Client: The site I'm interested in has an exposed cysteine on a strand, with acidic residues to one side and an arginine-bearing helix to the other. It belongs to the GIY-YIG domain of UvrABC system protein C from Synechococcus sp., and my binder is an antibody Fv.

Target: AEPGCYLMRDGDDRILYVGKSKTLRSRVRSYFRSRHDLSPRIRLMTRQVCEIEFIVTDSEAEALALESNLIKNHQPHFNV

Starting Fv: VH: EVTLKESGPALVKPTQTLTLTCTFSGFSLSTRGMRAGWIRQPPGKALEWLANIKWNDVKFYNPSLKNRLTISKDTSKNQVVLTMTNMDPVDTATYYCARAKPRFFAVWGQGTMVTVSS VL: DIQMTQSPSSLSASVGDRVTITCLASDDIYFLVAWYQQKPGKAPKLLIYAARTLFSGVPSRFSGSGSGTDYTLTISSLQPEDFATYYCQQTLNYPLTFGGGTKVEIK

The two are predicted to dock like this:
Amino acid sequence: AEPGCYLMRDGDDRILYVGKSKTLRSRVRSYFRSRHDLSPRIRLMTRQVCEIEFIVTDSEAEALALESNLIKNHQPHFNV
Amino acid sequence: EVTLKESGPALVKPTQTLTLTCTFSGFSLSTRGMRAGWIRQPPGKALEWLANIKWNDVKFYNPSLKNRLTISKDTSKNQVVLTMTNMDPVDTATYYCARAKPRFFAVWGQGTMVTVSS
Amino acid sequence: DIQMTQSPSSLSASVGDRVTITCLASDDIYFLVAWYQQKPGKAPKLLIYAARTLFSGVPSRFSGSGSGTDYTLTISSLQPEDFATYYCQQTLNYPLTFGGGTKVEIK
């Protein structure tokens, strides 16, 4: 349970989604537990995921800053 | 259609260095998102991952073999090269190259059998 | 490192049987598992990636399921060409690791 960011990629190395959490493993697991608990948008995203990258940070503040920079720089399709 | 073909020696003596080449057809190694890898299989045994390389030259090695493996690519020849030092009879196996997407192997070469014996 | 424990190591079955093969990962792998078929003397062929996505050209009798650490490959009605060895592979973390294989033999 470490703070940081996670990046979800498809089979063509495209970043689908960037998120942050103070509990990375738990947060990522929630995307894959039950299709009944997930919104249609998230289900569409998860069926495309071929790689998950974790970036651990020293603090929640660093995770927030990193997430913002990653979203700005990559404009992932599934981020709002 | 993407195809891969391994080439290299069929017989290697203990302590020698093995060099294997994988030639890609129908796909450029310069393509963004490209990843390739090497996997081996001793006779009658399970598959063992060796190394992967990305289009931007980032490399990943099986840590149990890290000191012995070098992976590289030559984009002008559309080839991926694996070098494995200090070969031993336990390294006798069929060696496969494969296209990774990004970490599962979608297209495999036919494989090349390498025997390590005196 | 994530270890993949595949079971059974072998099984005997008849044409038309429903066959299931399981892989247990030593940690959550978030559906990041692939399944391969390998016939003697041939390279492996990808069947399924991301736990349940059928690779192009693979017959629909093959399917994948599971979550967390437990994953299954199912052949709904075994055909003569399906007698082979099957491997799972986790695709989450380096080093990439394979299961020990399941040999499916004719009964």

Consultant: All the structures and binding effects we discuss are computed predictions, not laboratory measurements. Numbering runs sequentially along each chain, without an antibody scheme. Binder residues carry VH or VL, and the rest are the target's. Each design is built on, and compared with, the best so far, called the reference.

Client: What does VL N93D do in CDR-L3?

Consultant: The asparagine has no lasting contact with the target. The swap is predicted to improve binding and enters the reference. The aspartate forms a salt bridge with R25 on the helix, while VL D27 loses its own. Position VL 93 may simply be better placed to reach that arginine.

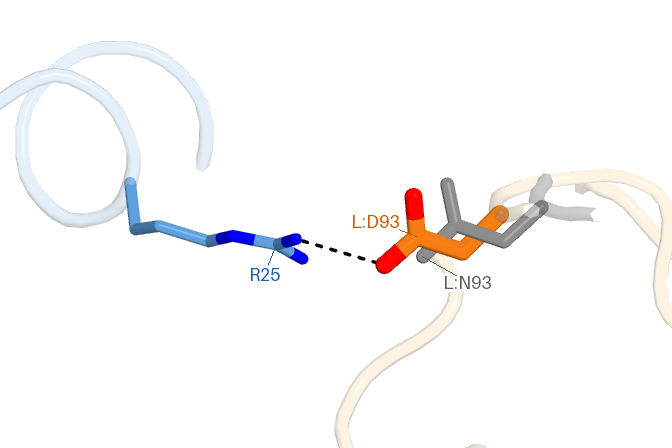
VL N93D beside target R25, with the old side chain gray, the new one orange and target residues blue. The close-ups each come from a single predicted structure, whose polar contacts are dashed; only those that persist from model to model count as bonds in the text.

Client: And VH R103F, in CDR-H3?

Consultant: The arginine lies against strand residue E51 and pairs with its charge. Predicted affinity decreases sharply. No reliable pose emerges, but phenylalanine cannot make that salt bridge, which probably contributes.

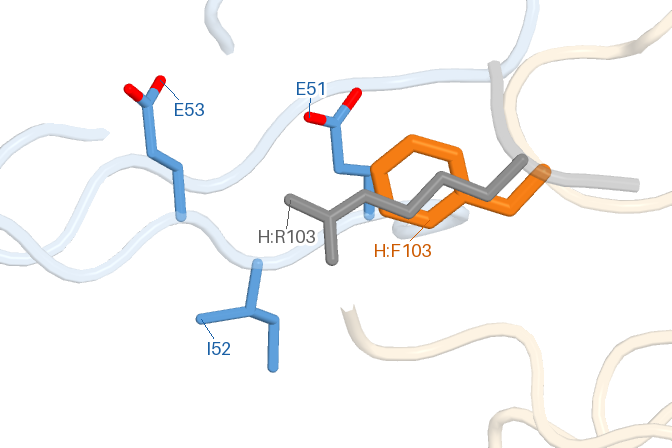
VH R103F with target E51, I52 and E53.

Client: How about VH P102K/VL D93E?

Consultant: The CDR-H3 proline rests on C50 and E51, and the aspartate pairs with R25. This design ranks far lower, and its placement is uncertain. Lysine may be too long for the proline's spot, though I can't separate the two swaps.

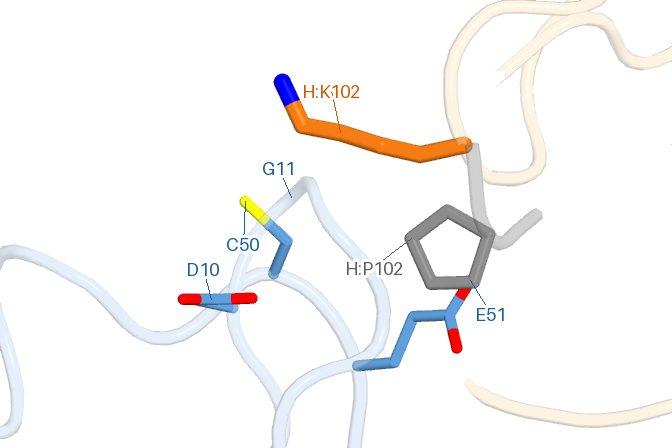
VH P102K with target D10, G11, C50 and E51.

Client: What if VL R52D reverses a charge in CDR-L2?

Consultant: That arginine sits near the target's R35, another positive charge. Predicted affinity is essentially unchanged, so the reference stays. The aspartate finds no steady partner, which suggests the original repulsion costs little.

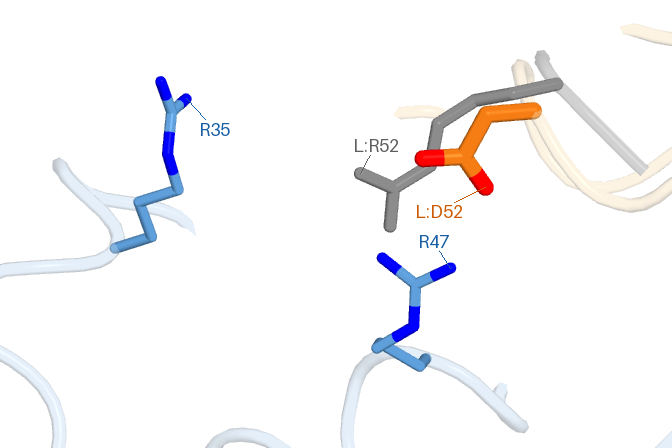
VL R52D with target R35 and R47.

Client: What happens with VH K101E/VL D93N?

Consultant: The CDR-H3 lysine bridges to D12 in a target loop, and the aspartate to R25. The combination is expected to hurt badly. There is no dependable pose, but it plausibly gives up both charge pairs and brings an acid toward D12.

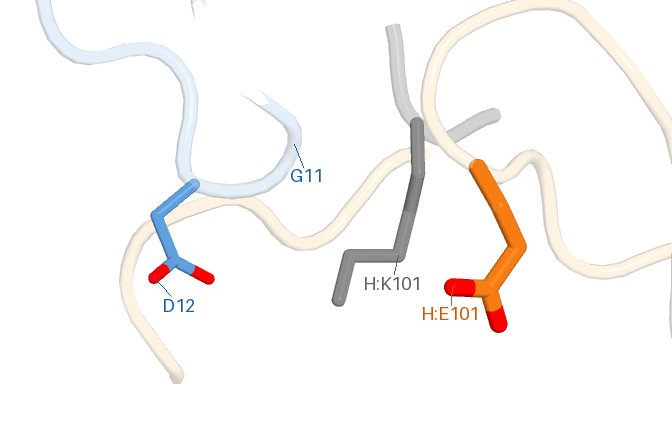
VH K101E with target G11 and D12.

Client: And VL Y30M, in CDR-L1?

Consultant: The tyrosine touches V28, R29 and F32 on the helix, plus I52 on the strand. This design is predicted to bind much more tightly and becomes the reference. Methionine keeps the helix contacts, while VL L92 takes over at I52. VL D27 also gains a salt bridge to R29, and VL D28 settles against that arginine. A slimmer, flexible side chain may let its neighbours seat better.

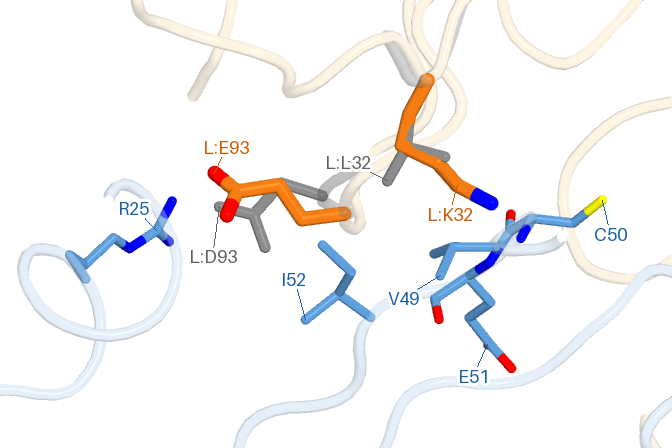
VL L32K/VL D93E, laid onto the earlier reference's pose, with target R25, V49, C50, E51 and I52.

Client: Before that methionine goes in, there is also VL L32K/VL D93E, built on the design carrying only VL N93D. How does it fare?

Consultant: The CDR-L1 leucine covers C50 and I52, and the aspartate pairs with R25. The pair is predicted to impair binding severely, leaving no trustworthy pose. Burying a charge on that nonpolar patch is a likely cost, although the glutamate may contribute. Neither swap is kept, so the reference now carries VL Y30M/VL N93D.

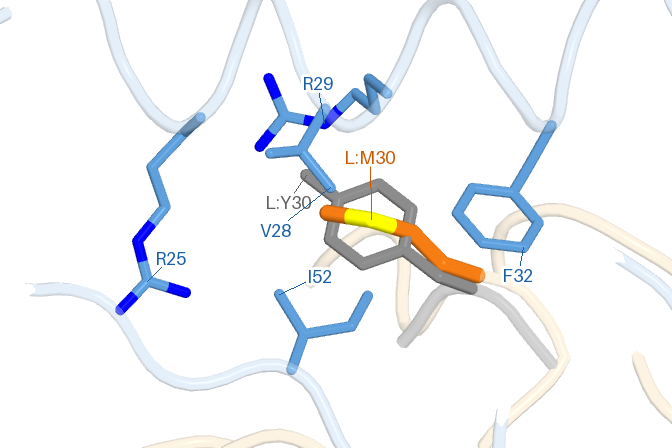
VL Y30M with target R25, V28, R29, F32 and I52.

Client: What does VH P102Y do?

Consultant: It replaces the proline lying on C50 and E51, and the design ranks much lower. Tyrosine keeps those contacts, reaches R9, D10, G11 and D13, and hydrogen bonds to the backbone of D10 and D13. However, VH K101 trades its D12 salt bridge for a backbone hydrogen bond to G11, VH F104 leaves C50, and VL M30 replaces VL L92 at I52. The ring seems to add contacts by disturbing more valuable ones.

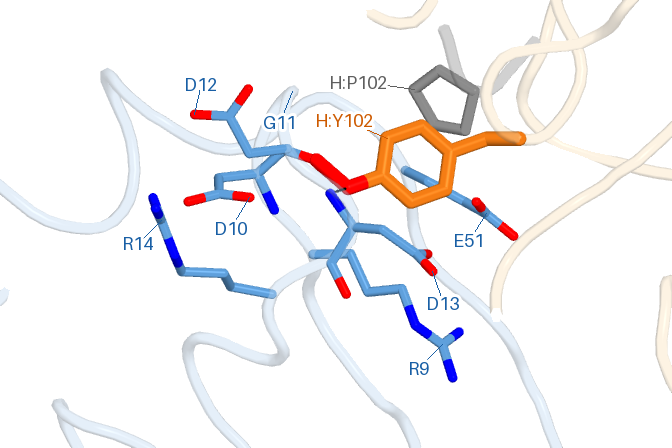
VH P102Y with target R9 through R14 and E51.

Client: How about VL F31Y in CDR-L1?

Consultant: The phenylalanine leans on the target's F32 and R35. The design ranks about level and isn't carried forward. Tyrosine touches only F32, and the bridge from VL D27 to R29 disappears. The hydroxyl apparently offers no net benefit.

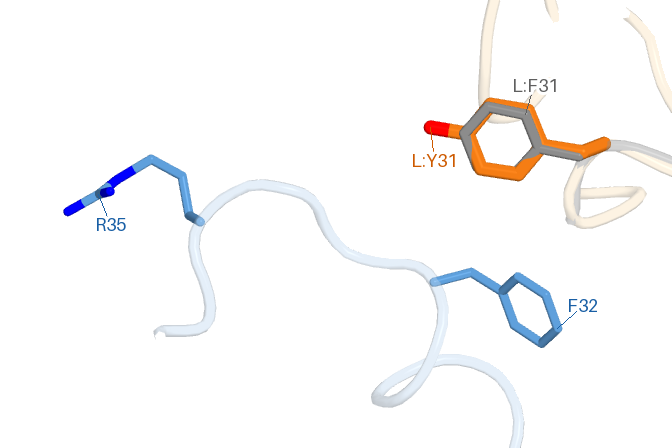
VL F31Y with target F32 and R35.

Client: And VH R32G/VL F31L?

Consultant: The CDR-H1 arginine has no stable partner, while the phenylalanine meets target F32 and R35. Predicted affinity hardly moves, and the reference stands. Glycine makes no steady contact, leucine still reaches F32, and VL M30 picks up I52. An aromatic ring looks optional at VL 31.

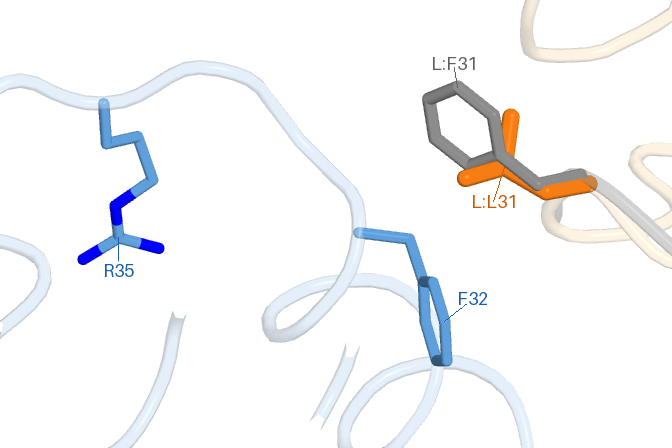
VL F31L with target F32 and R35.

Client: What comes of VL A50L/VL L92D?

Consultant: The CDR-L2 alanine just grazes V49, and the CDR-L3 leucine sits against I52. This design is predicted to bind far more weakly, with no settled pose. Crowding near V49 or a charge against I52 could each explain it.

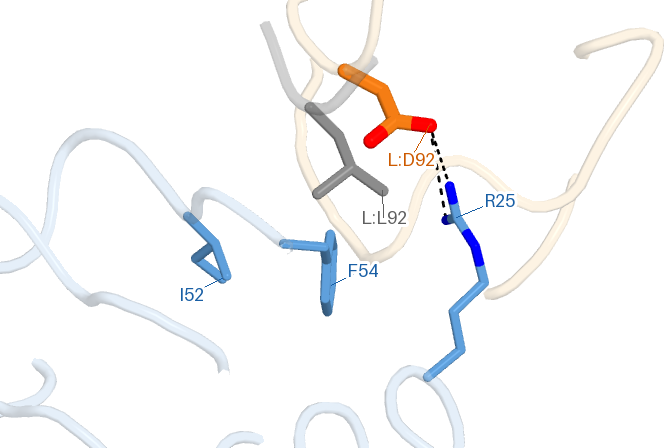
VL L92D with target R25, I52 and F54.

Client: What about VH K101E alone?

Consultant: The lysine is D12's partner, and predicted affinity decreases steeply with the swap. Glutamate only brushes G11. With VL D93 intact, this isolates the charge reversal and suggests that the acidic loop needs a positive partner here.

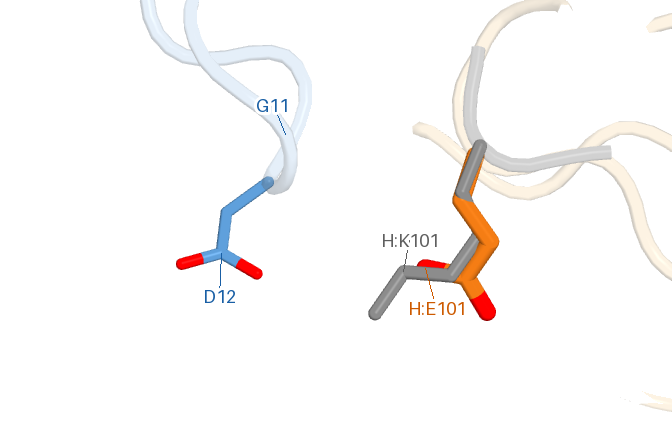
VH K101E with target G11 and D12.

Client: How does VH P102R fare?

Consultant: Again we start from proline against C50 and E51. The swap is expected to hurt a great deal. Arginine bridges to D13 and E51 but approaches the positive R9, while VH R35 loses D13 and VH K101 loses D12. New contacts from VH R103 to the I52 backbone and from VL A50 to C50 evidently don't compensate. As with tyrosine, bulk appears to disrupt existing pairs.

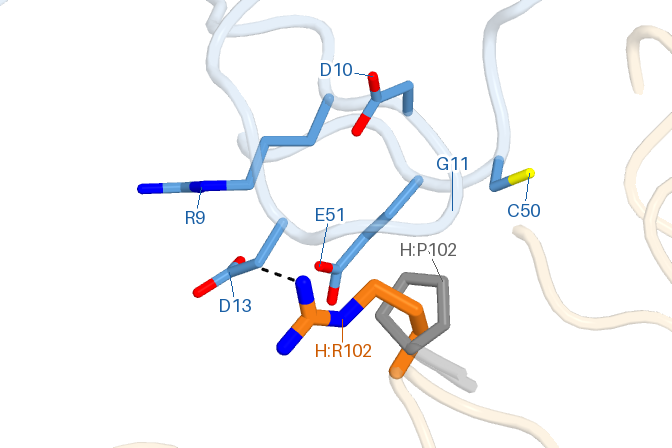
VH P102R with target R9, D10, G11, D13, C50 and E51.

Client: And VL D28E/VL M30I?

Consultant: The CDR-L1 aspartate lies against R29 and bridges to R29 and R33, while methionine covers V28, R29 and F32. The design ranks lower. Glutamate holds R29 but not R33, isoleucine keeps the helix contacts, and VL L92 comes off I52. Either the longer acid or the branched side chain could be responsible.

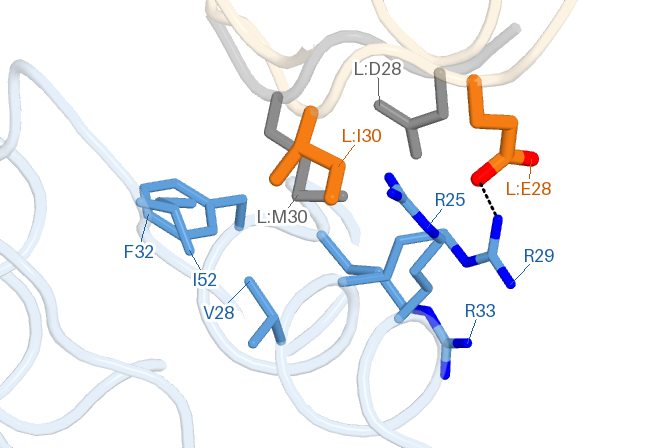
VL D28E/VL M30I with target R25, V28, R29, F32, R33 and I52.

Client: What does VH P102A/VL T53N do?

Consultant: The proline contacts C50 and E51, and the CDR-L2 threonine has no regular contact. Predicted affinity increases, so both swaps join the reference. Alanine touches the same residues, asparagine finds no steady partner, and VL D28 loses its R29 salt bridge. Those contacts don't explain the gain, and neither swap can take sole credit.

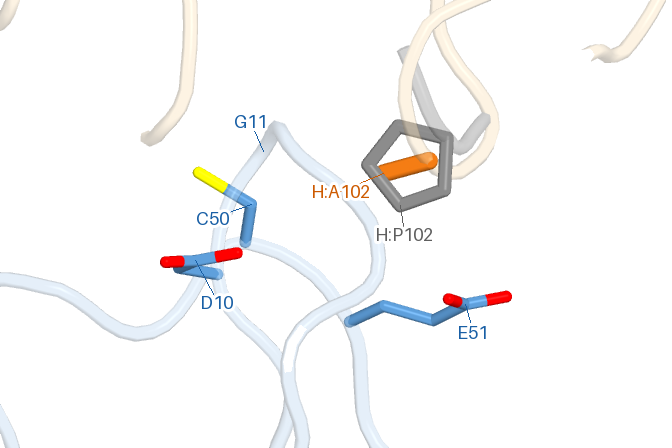
VH P102A with target D10, G11, C50 and E51.

Client: How about VL M30F?

Consultant: Methionine lies across V28, R29 and F32. The swap is predicted to impair binding. Phenylalanine adds R25 and I52, VL L32 reaches E51, and the R29 salt bridge passes from VL D27 to VL D28. Like tyrosine, this rigid ring touches more yet probably fits less comfortably.

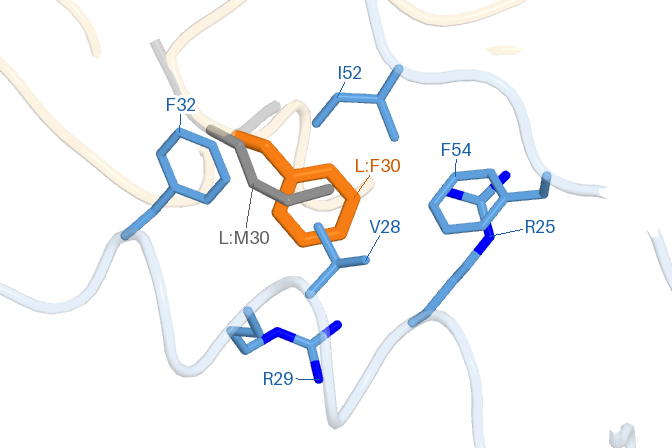
VL M30F with target R25, V28, R29, F32, I52 and F54.

Client: And VH R103E?

Consultant: The arginine rests on E51 and forms a salt bridge with it. This design is predicted to bind more weakly. Glutamate puts a negative charge beside E51, VH A102 loses touch with that residue, and VL M30 gains I52. Since phenylalanine also ranks lower, the missing salt bridge is a likely common cause.

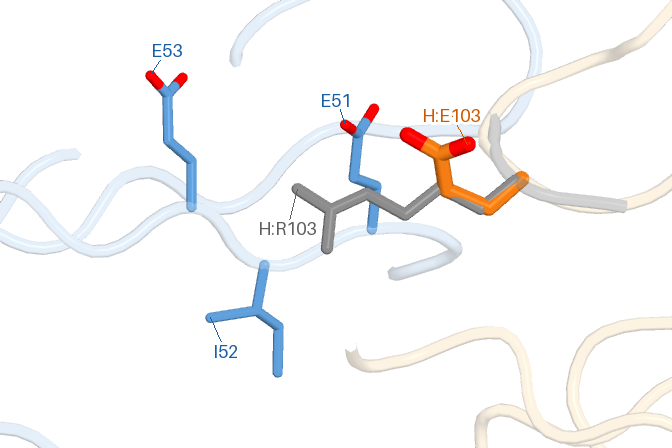
VH R103E with target E51, I52 and E53.

Client: What about VH A102P/VL M30F?

Consultant: Alanine meets C50 and E51, and methionine meets V28, R29 and F32. The pair ranks lower. Proline keeps alanine's contacts, phenylalanine adds I52, VL D28 regains its R29 bridge, and VL R52 nears the like-charged R47. VL M30F is already expected to hurt alone, so the proline's share remains unclear.

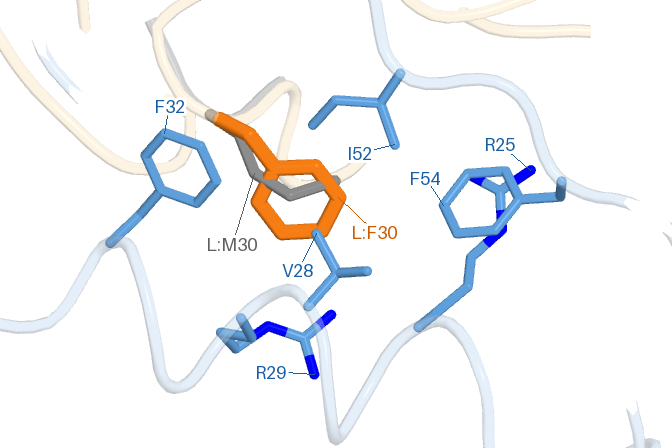
VL M30F with target R25, V28, R29, F32, I52 and F54.

Client: Which design ranks highest overall?

Consultant: The one carrying VH P102A/VL Y30M/VL T53N/VL N93D. It is predicted to bind far more tightly than the start, and its interface is modelled with confidence.

Its sequence is: VH: EVTLKESGPALVKPTQTLTLTCTFSGFSLSTRGMRAGWIRQPPGKALEWLANIKWNDVKFYNPSLKNRLTISKDTSKNQVVLTMTNMDPVDTATYYCARAKARFFAVWGQGTMVTVSS VL: DIQMTQSPSSLSASVGDRVTITCLASDDIMFLVAWYQQKPGKAPKLLIYAARNLFSGVPSRFSGSGSGTDYTLTISSLQPEDFATYYCQQTLDYPLTFGGGTKVEIK

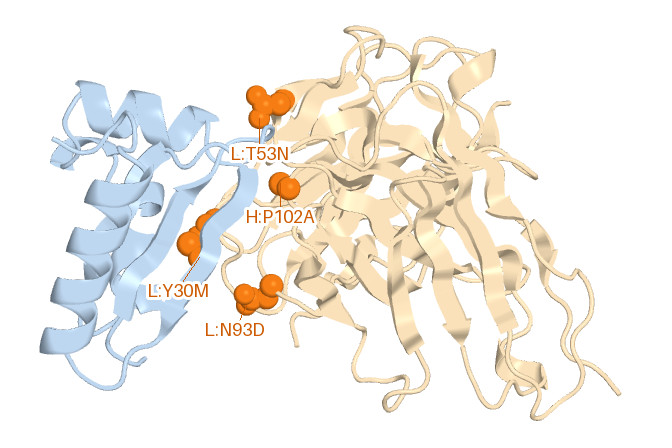
The whole final complex, with the target pale blue, the binder pale orange and side chains that differ from the start as orange spheres.

Client: So what does this target want from a binder?

Consultant: The predictions favor a nonpolar centre with matching charges on either side. On the acidic side, they favor positive residues: VH K101 for D12, VH R103 for E51, and VH R35, which is never varied, for D13 and E51. On the helix side, they favor aspartates, with VL D93 facing R25 and VL D27 and VL D28 near R29.

In the centre, they favor flexible methionine at VL 30 against V28, R29 and F32, and a compact residue such as alanine at VH 102 against C50 and E51. VL L32, VL L92, VL Y49 and VH F104 cover C50 and I52 between them, while VL 31 and VL 52 tolerate the swaps tried.

They disfavor rings at VL 30, large side chains at VH 102, losing the positive charge at VH 101 or VH 103 and, less certainly, charges at VL 32 or VL 92. Extra contacts are not expected to help when they displace better ones.